# Tuning a minibinder against an Xre/MbcA/ParS-like antitoxin domain

The target is an alphaproteobacterial protein containing an antitoxin Xre/MbcA/ParS-like toxin-binding domain.

Target sequence: MTSGQFSQNPRATEVALKAYRNIADNWALPARQAAALADMSPGKWRGARRPNYRGRINVDQMLRLSALIGIYRSLELYFNTPIARSWILLPNQGPLFLGAKPLDVMIADGLPALLTTRQYLDNCLDGQ

Starting binder, 91 residues: SKKEVEKVVKKYYKKFKKAKKKNKKKARKILRKAFKYVDKNMSEEDALEAQIAFIEMTSKDSKDDKDEKSPFPSPSKQERYFKLILKVLKE

The two are predicted to dock like this:
Amino acid sequence: MTSGQFSQNPRATEVALKAYRNIADNWALPARQAAALADMSPGKWRGARRPNYRGRINVDQMLRLSALIGIYRSLELYFNTPIARSWILLPNQGPLFLGAKPLDVMIADGLPALLTTRQYLDNCLDGQ
Amino acid sequence: SKKEVEKVVKKYYKKFKKAKKKNKKKARKILRKAFKYVDKNMSEEDALEAQIAFIEMTSKDSKDDKDEKSPFPSPSKQERYFKLILKVLKE
């Protein structure tokens, strides 16, 4: 199983949520934006960010977390820590973002933007 | 198999160590190829373990990354990524 695509078993859900809690902290995401990025209400995210959360997430949410984990890893492999952690919050002139913040594009366009961003970053890494 | 994946990652690591002193761009490319390989070939269980270990390692990396002249991770940080993958594969 690749790191970019989780199976739908409960262990994979637990791992994805643990990962996203750390990712949201590392990117310093405000709670509302972290929730929106994962397609969660603020209330659901308040529950899900707790380490003892045992609720379910749907397939779209799981796919979003999987894509975000891949994006996080690609950024850490490609950039030093300051740049990797700020990348999603800074206006980006690249073809996917056209001056917008990647975070804003991902929240607005949802899973398709997450998947496209992940592929874009993977291609940039291959082009090196 | 897990041992076969480990052997391939060790080959990438040897190439990385040769390159890191002479050609930093090549070393970065070798690291990324190794991670692409593990994405395709690591078991689901090992992949989950590696994902958590990677995030935990990088979460502990503070602003202590002192190579502010380079936008890329330092060679020593890249070597830690290799060692992390190999540790997961040896367990």
């Amino acid at each position: 199983m690749t790191s970019g695509q989780f199976s739908q078993n409960p262990r994979a859900t637990e791992v994805a949520l643990k990962a996203y809690r750390n990712i949201a902290d590392n990117w310093a995401l405000p709670a509302r934006q972290a929730a929106a990025l994962a397609d969660m209400s603020p209330g659901k995210w308040r529950g899900a960010r707790r380490p003892n959360y045992r609720g379910r997430i749907n397939v779209d949410q799981m796919l979003r977390l999987s894509a975000l984990i891949g994006i996080y890893r690609s950024l850490e492999l490609y950039f030093n820590t300051p740049i990797a952690r700020s990348w999603i919050l800074l206006p980006n002139q690249g073809p996917l973002f056209l001056g917008a913040k990647p975070l804003d594009v991902m929240i607005a366009d949802g899973l398709p933007a997450l998947l496209t961003t992940r592929q874009y970053l993977d291609n940039c890494l291959d082009g090196q | 198999s897990k041992k076969e994946v480990e052997k391939v990652v060790k080959k990438y690591y040897k190439k990385f160590k040769k390159a890191k002193k002479k050609n930093k761009k090549k070393a970065r490319k070798i690291l990324r190829k190794a991670f692409k390989y593990v994405d395709k070939n690591m078991s689901e269980e090992d992949a989950l373990e590696a994902q958590i270990a990677f995030i935990e390692m990088t979460s502990k990396d503070s602003k202590d990354d002192k190579d502010e002249k380079s936008p890329f991770p330092s060679p020593s940080k890249q070597e830690r990524y290799f060692k992390l993958i190999l540790k997961v594969l040896k367990e």

The site is mostly helical and lies largely within target stretches R11–N26, I69–R85 and R118–G127. The binder meets it with helices 2, 3 and 4 and the loop before helix 4.

All structures and effects here come from computation, with no experimental measurement. Each step makes substitutions in the binder and is compared with the parent sequence, the best design up to that point.

## Step 1: P73→N

Would P73→N be worth keeping for binding?

Prediction: Not especially; binding barely changes.

In the binder's loop, P73 rests against target L77, Y78 and F79. Asparagine loses that packing but forms a backbone hydrogen bond with Y78, plausibly using the amide hydrogen that proline lacks. Binder F35 also loses contact with target R73 and L77. Gains and losses may cancel, and proline stays.

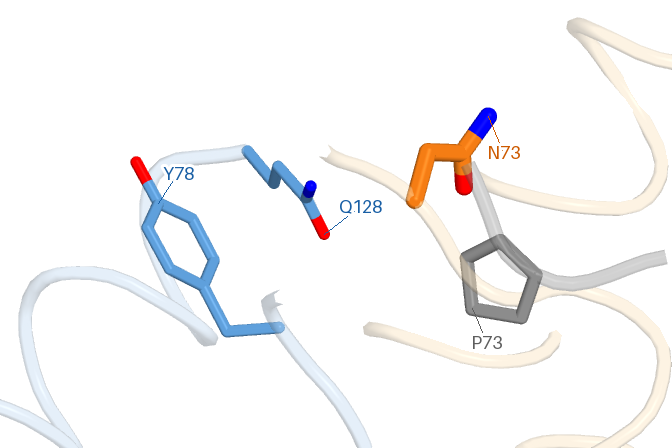
P73→N near target Y78 and Q128, with the old binder laid onto the new pose; the old side chain is gray, the new one orange and target residues blue. Here and below, any dashes link polar atoms that lie close in one sampled model; only those that persist from model to model count as bonds in the text.

## Step 2: A47→R

If the binder carried A47→R, would its binding get stronger?

Prediction: No, it would stay about the same.

Neither side chain at this helix 3 position makes steady contact with the target. The pose shifts and some contacts elsewhere are exchanged, with no net benefit. The parent sequence is unchanged.

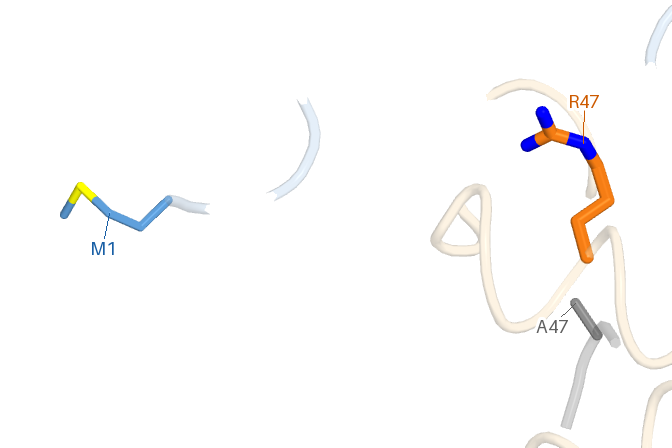
A47→R, shown with target M1.

## Step 3: F54→W and Y81→I

Does the variant with F54→W and Y81→I bind more strongly?

Prediction: No, it appears comparable.

On binder helix 3, F54 lies against target Y72, R73 and E76, whereas tryptophan keeps only R73. On helix 4, isoleucine preserves Y81's packing on target L77 but cannot hydrogen-bond to the E76 backbone. New contacts, including a salt bridge from binder E49 to target R11, may compensate. Neither substitution is kept.

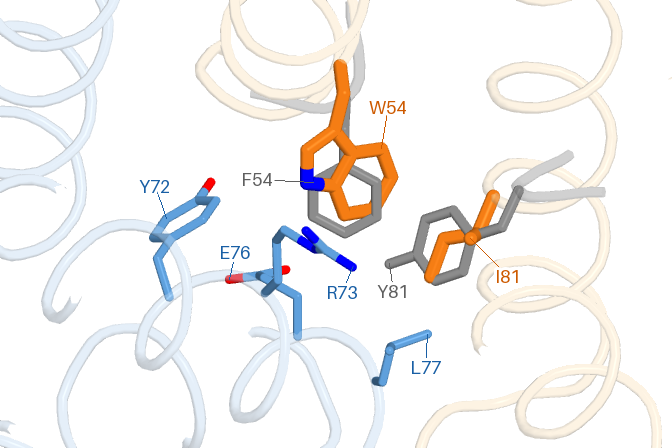
F54→W and Y81→I beside target Y72, R73, E76 and L77.

## Step 4: L31→W and I55→K

Do L31→W and I55→K help or harm binding?

Prediction: They harm it severely.

Binder L31, on helix 2, touches target L77, while I55, on helix 3, nestles among target A19, N22, I23 and Y72. The variant has no reliable bound pose. Lysine may bury a charge in a largely nonpolar patch, and tryptophan may be too bulky, but their effects cannot be separated. Both are discarded.

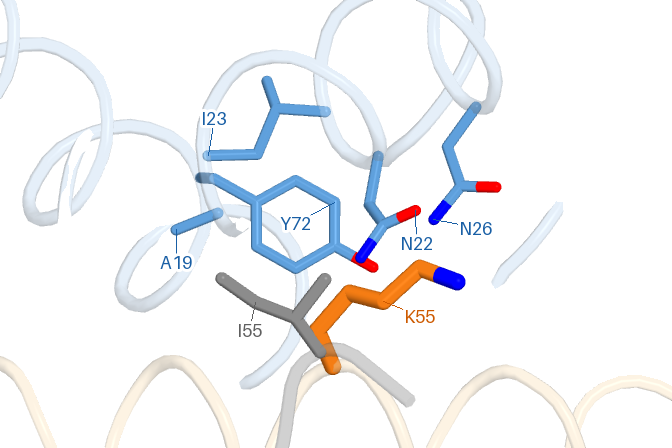
I55→K among target A19, N22, I23, N26 and Y72.

## Step 5: S59→L and Y81→H

Can I order S59→L with Y81→H without worrying about losing binding?

Prediction: No, binding likely drops sharply.

Binder S59, on helix 3, hydrogen-bonds to target N26, which leucine's larger, nonpolar side chain cannot do. Histidine puts a more polar ring where binder Y81 meets target L77. No trustworthy pose emerges, and either change could be responsible. The parent sequence stands.

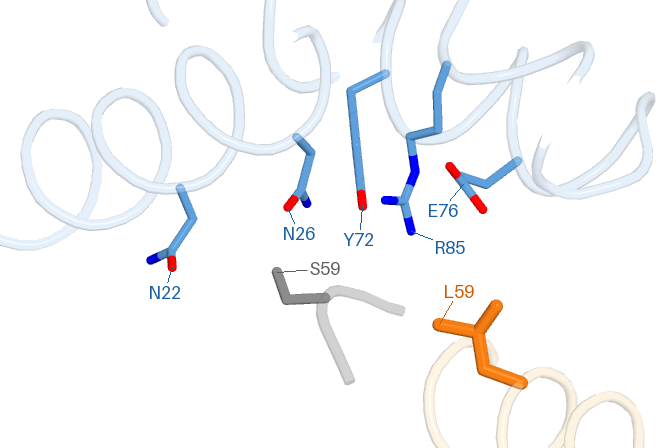
S59→L, with the variant laid onto the earlier pose, near target N22, N26, Y72, E76 and R85.

## Step 6: K29→L

Does K29→L reduce binding?

Prediction: No, binding holds.

K29, on binder helix 2, only grazes target Q128, and leucine finds no steady partner. There seems little to lose or gain here, so lysine stays.

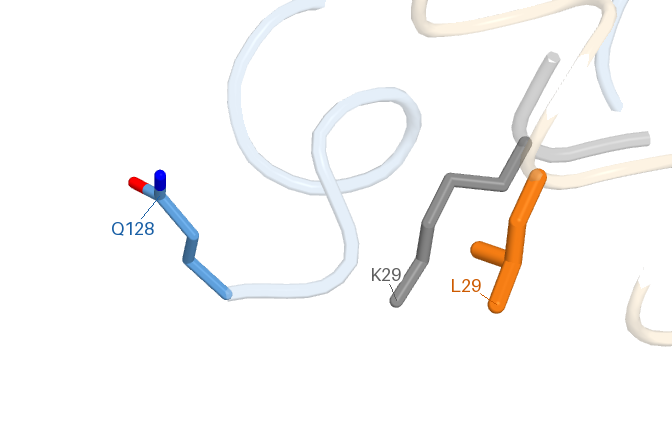
K29→L near target Q128.

## Step 7: E56→T

If E56→T were adopted, would it be worth keeping?

Prediction: Not especially; binding hardly moves.

E56, on binder helix 3, forms a salt bridge with target K18. The shorter, neutral threonine makes no lasting contact. The bridge appears dispensable, perhaps because water competes well for these charges. The substitution is not carried forward.

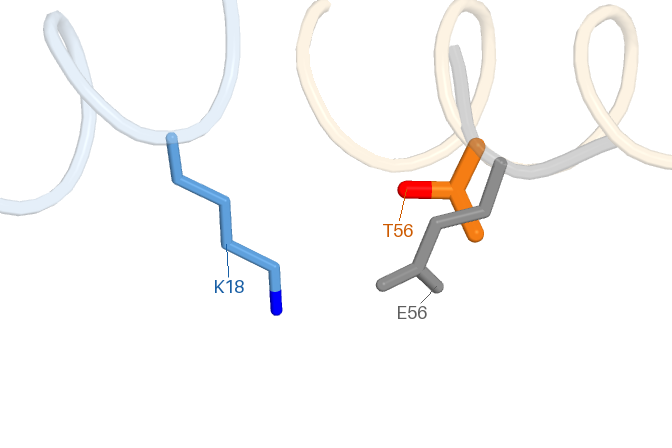
E56→T beside target K18.

## Step 8: T58→Y and S59→T

Would T58→Y with S59→T strengthen binding?

Prediction: No, it would weaken greatly instead.

Binder T58, on helix 3, hydrogen-bonds to target Y72, packs against Y72 and E76, and makes a backbone hydrogen bond to R85. Its neighbor S59 bonds to target N26. Both replacements keep a hydroxyl but add bulk, and the complex can no longer be modelled with confidence. Crowding is a reasonable guess, though neither substitution is tested alone. Both are dropped.

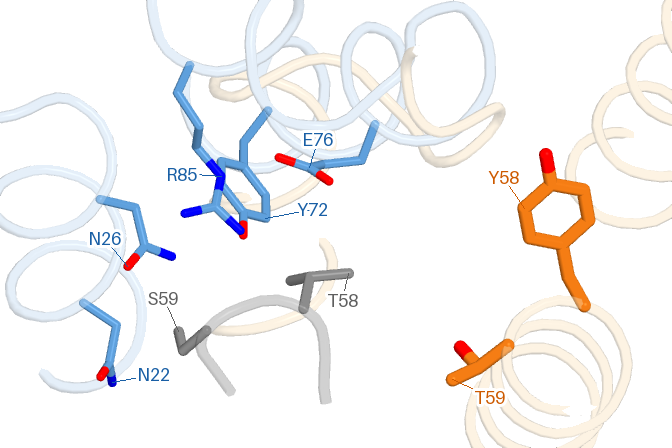
T58→Y and S59→T, with the variant laid onto the earlier pose, near target N22, N26, Y72, E76 and R85.

## Step 9: D67→N

Does the D67→N variant bind more strongly?

Prediction: Yes, it appears to.

This removes a negative charge from the binder's loop while preserving side-chain size. Neither residue touches the target steadily, so the contacts do not explain the gain. D67→N joins the parent sequence.

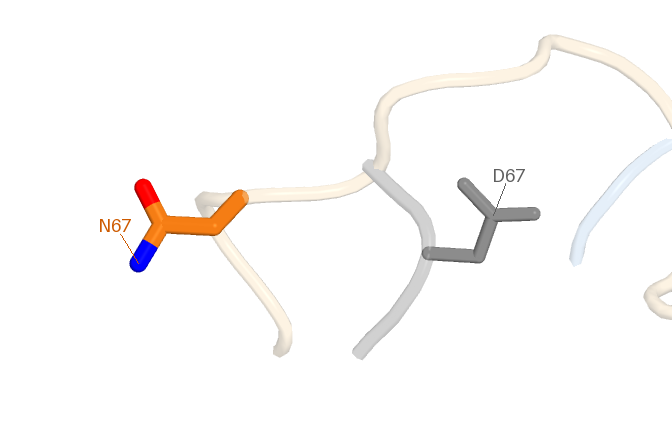
D67→N, with the old binder laid onto the new pose and no target residue close enough to draw.

## Step 10: L48→I and K77→E

Put plainly, do L48→I and K77→E help or harm binding?

Prediction: They harm it.

On binder helix 3, L48 packs against target A12 and V15, while isoleucine touches F6 instead. On helix 4, K77 hydrogen-bonds to target T81, which glutamate only brushes. The charge reversal near target E76 may also be unfavorable. Either substitution could account for the loss, and neither is kept.

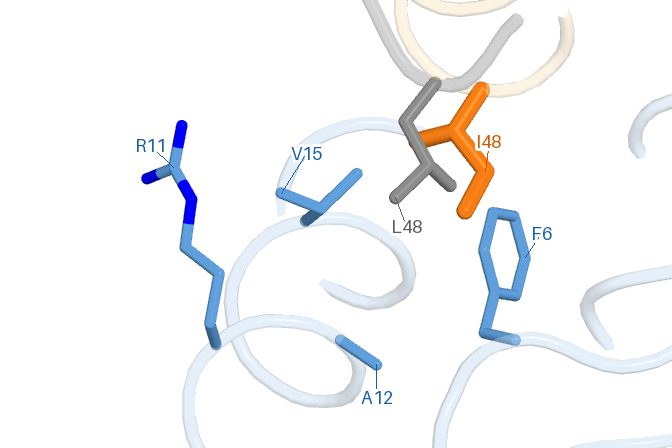
L48→I near target F6, R11, A12 and V15.

## Step 11: K17→L

Can I order K17→L without risking binding?

Prediction: Yes, binding should hold steady.

Position 17 lies on binder helix 1, where neither lysine nor leucine engages the target. The added hydrophobic surface has no target partner, and the parent sequence keeps lysine.

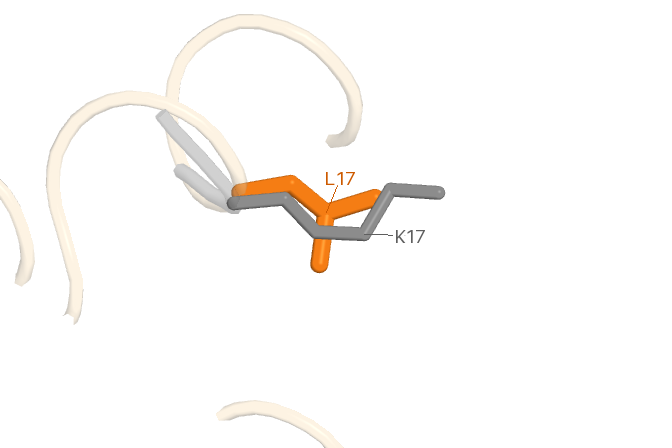
K17→L, with no target residue close enough to draw.

## Step 12: K25→A and R32→Q

Do K25→A and R32→Q reduce binding?

Prediction: No, binding holds.

Both sit on binder helix 2. Alanine loses K25's faint contact with target Q128. R32 hydrogen-bonds to the target L125 backbone and packs on L125 and Q128, whereas glutamine only skims L77, Y78, L125 and D126. This suggests that position 32 can do without a positive charge. The pair is not adopted.

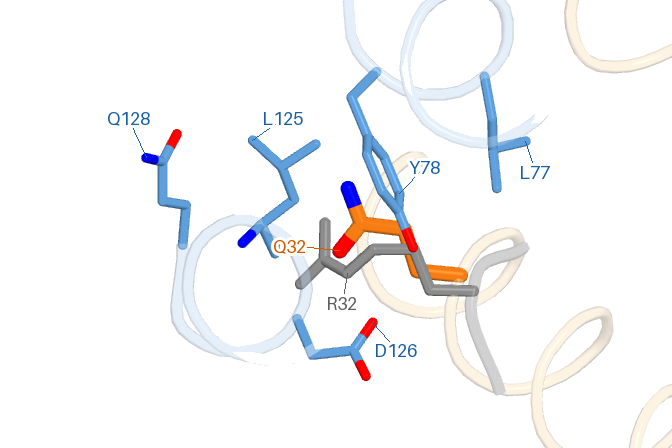
R32→Q near target L77, Y78, L125, D126 and Q128.

## Step 13: R32→K

Would R32→K be worth keeping for binding?

Prediction: No, binding declines with it.

Lysine retains the charge but trades arginine's hold on target L125 for packing on D126 and G127. The pose shifts: binder L31 leaves target L77, binder K36 loses its salt bridge to target D126, and binder D39 approaches the like-charged target D122 and D126. Since glutamine was tolerated, this rearrangement seems a likelier cause than the lost hydrogen bond alone. Arginine stays.

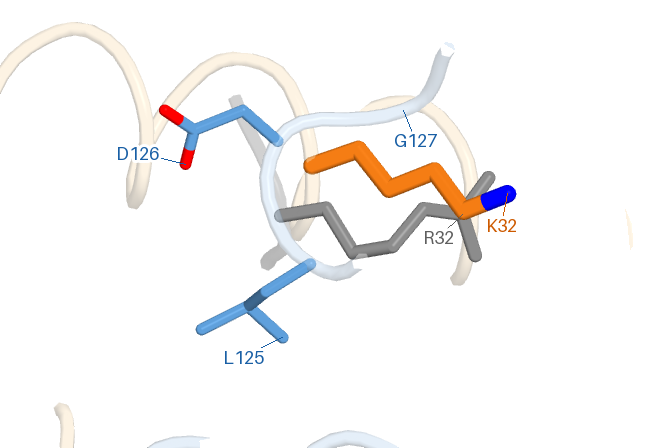
R32→K, with the old binder laid onto the new pose, near target L125, D126 and G127.

## Step 14: P73→V

If the binder carried P73→V, would its binding get stronger?

Prediction: Yes, it would.

Valine gives up proline's contact with target F79, but keeps the packing on L77 and Y78 and adds a backbone hydrogen bond to Y78. Asparagine made that bond without the packing, so having both probably explains valine's advantage. Binder F54 and I55 also gain contacts with target L77 and I69, respectively. P73→V is carried forward.

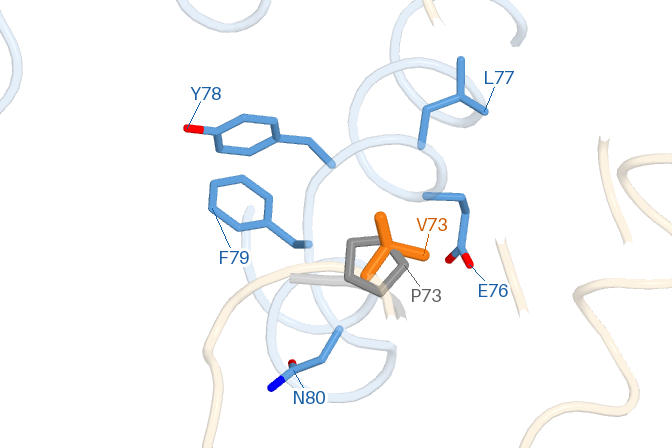
P73→V beside target E76, L77, Y78, F79 and N80.

## Step 15: R32→F and I52→L

Does the variant with R32→F and I52→L bind more strongly?

Prediction: Yes, it appears stronger.

In the current parent sequence, R32 forms salt bridges with target D122 and D126, hydrogen-bonds to the D122 backbone and packs on L125 and D126. Phenylalanine gives up the polar bonds and lies against D122, L125 and D126. On binder helix 3, leucine keeps I52's contacts with target K18 and A19 and adds V15. Better nonpolar packing may outweigh the lost salt bridges, though the credit cannot be divided. Both substitutions are kept.

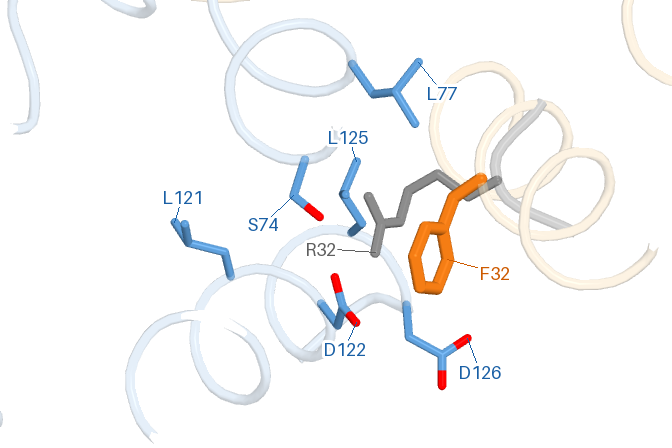
R32→F near target S74, L77, L121, D122, L125 and D126.

## Step 16: F54→N

Does F54→N help or harm binding?

Prediction: It harms it.

Binder F54 now spans target Y72, R73, E76 and L77. The small, polar asparagine barely reaches R73, and binder L31 loses target L77. New polar contacts elsewhere do not make up the difference. Tryptophan was tolerated in step 3, which suggests that this position benefits from a large ring. Phenylalanine stays.

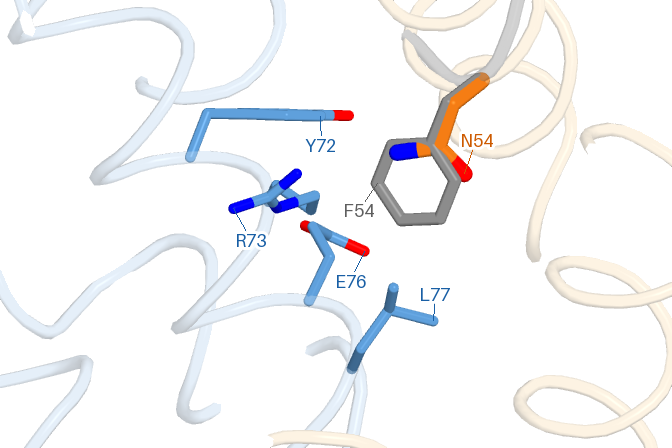
F54→N beside target Y72, R73, E76 and L77.

## Step 17: N23→D and A50→I

Can I order N23→D with A50→I without worrying about losing binding?

Prediction: Yes, binding should stay level.

Binder positions 23, in a loop, and 50, on helix 3, make no steady target contact before or after. Binder Q51 gains a hydrogen bond to target R73 without evident benefit. The parent sequence is unchanged.

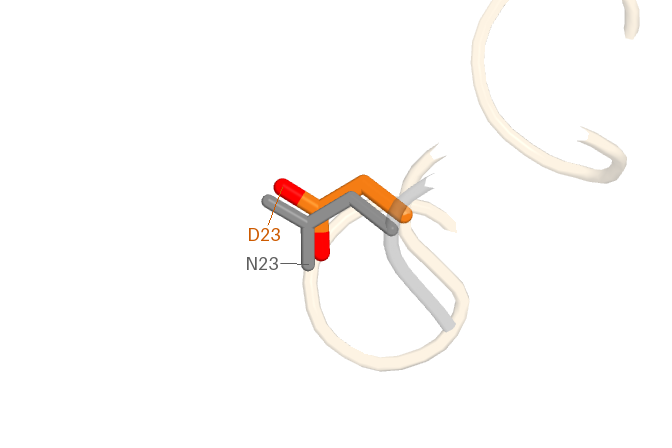
N23→D, with no target residue close enough to draw.

## The resulting design

The best design carries R32→F, I52→L, D67→N and P73→V. It is predicted to bind far better than the starting binder, with a confidently modelled interface.

Final sequence: SKKEVEKVVKKYYKKFKKAKKKNKKKARKILFKAFKYVDKNMSEEDALEAQLAFIEMTSKDSKDDKNEKSPFVSPSKQERYFKLILKVLKE

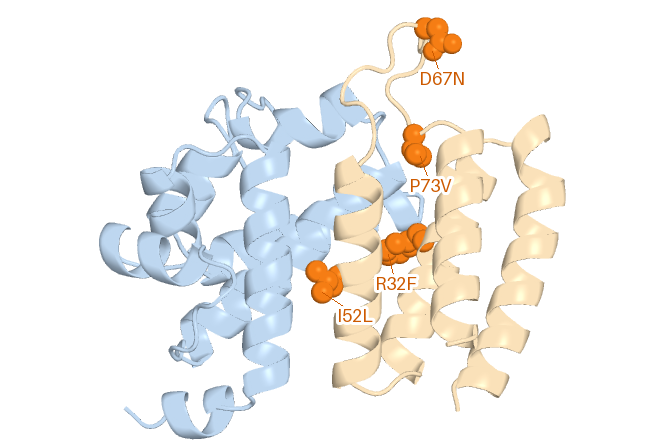
The final complex, with the target pale blue, the binder pale orange and side chains that differ from the start shown as orange spheres.

## What this target wants from a binder

The predictions favor nonpolar packing along binder helix 3: leucines at 48 and 52 against target A12, V15, K18 and A19, isoleucine at 55 between the target helices bearing I23 and Y72, and an aromatic ring at 54. Small hydroxyl side chains at binder 58 and 59 supply hydrogen bonds to target Y72, N22 and N26.

Target L77 is a hub, touched by binder L31, F35, F54, V73 and Y81. At binder 73, the predictions favor a nonpolar residue that can also make a backbone hydrogen bond to target Y78. They also favor asparagine at binder 67, for unclear reasons, and phenylalanine at 32 against target L125, though the latter was tested only alongside I52→L.

The models argue against lysine at binder 32 and a small polar residue at 54. Evidence from paired substitutions also urges caution with charge at 55, extra bulk at 31, 58 or 59, isoleucine at 48, glutamate at 77 and histidine at 81. Salt bridges look less decisive than fit, and most changes away from the interface leave predicted binding where it was.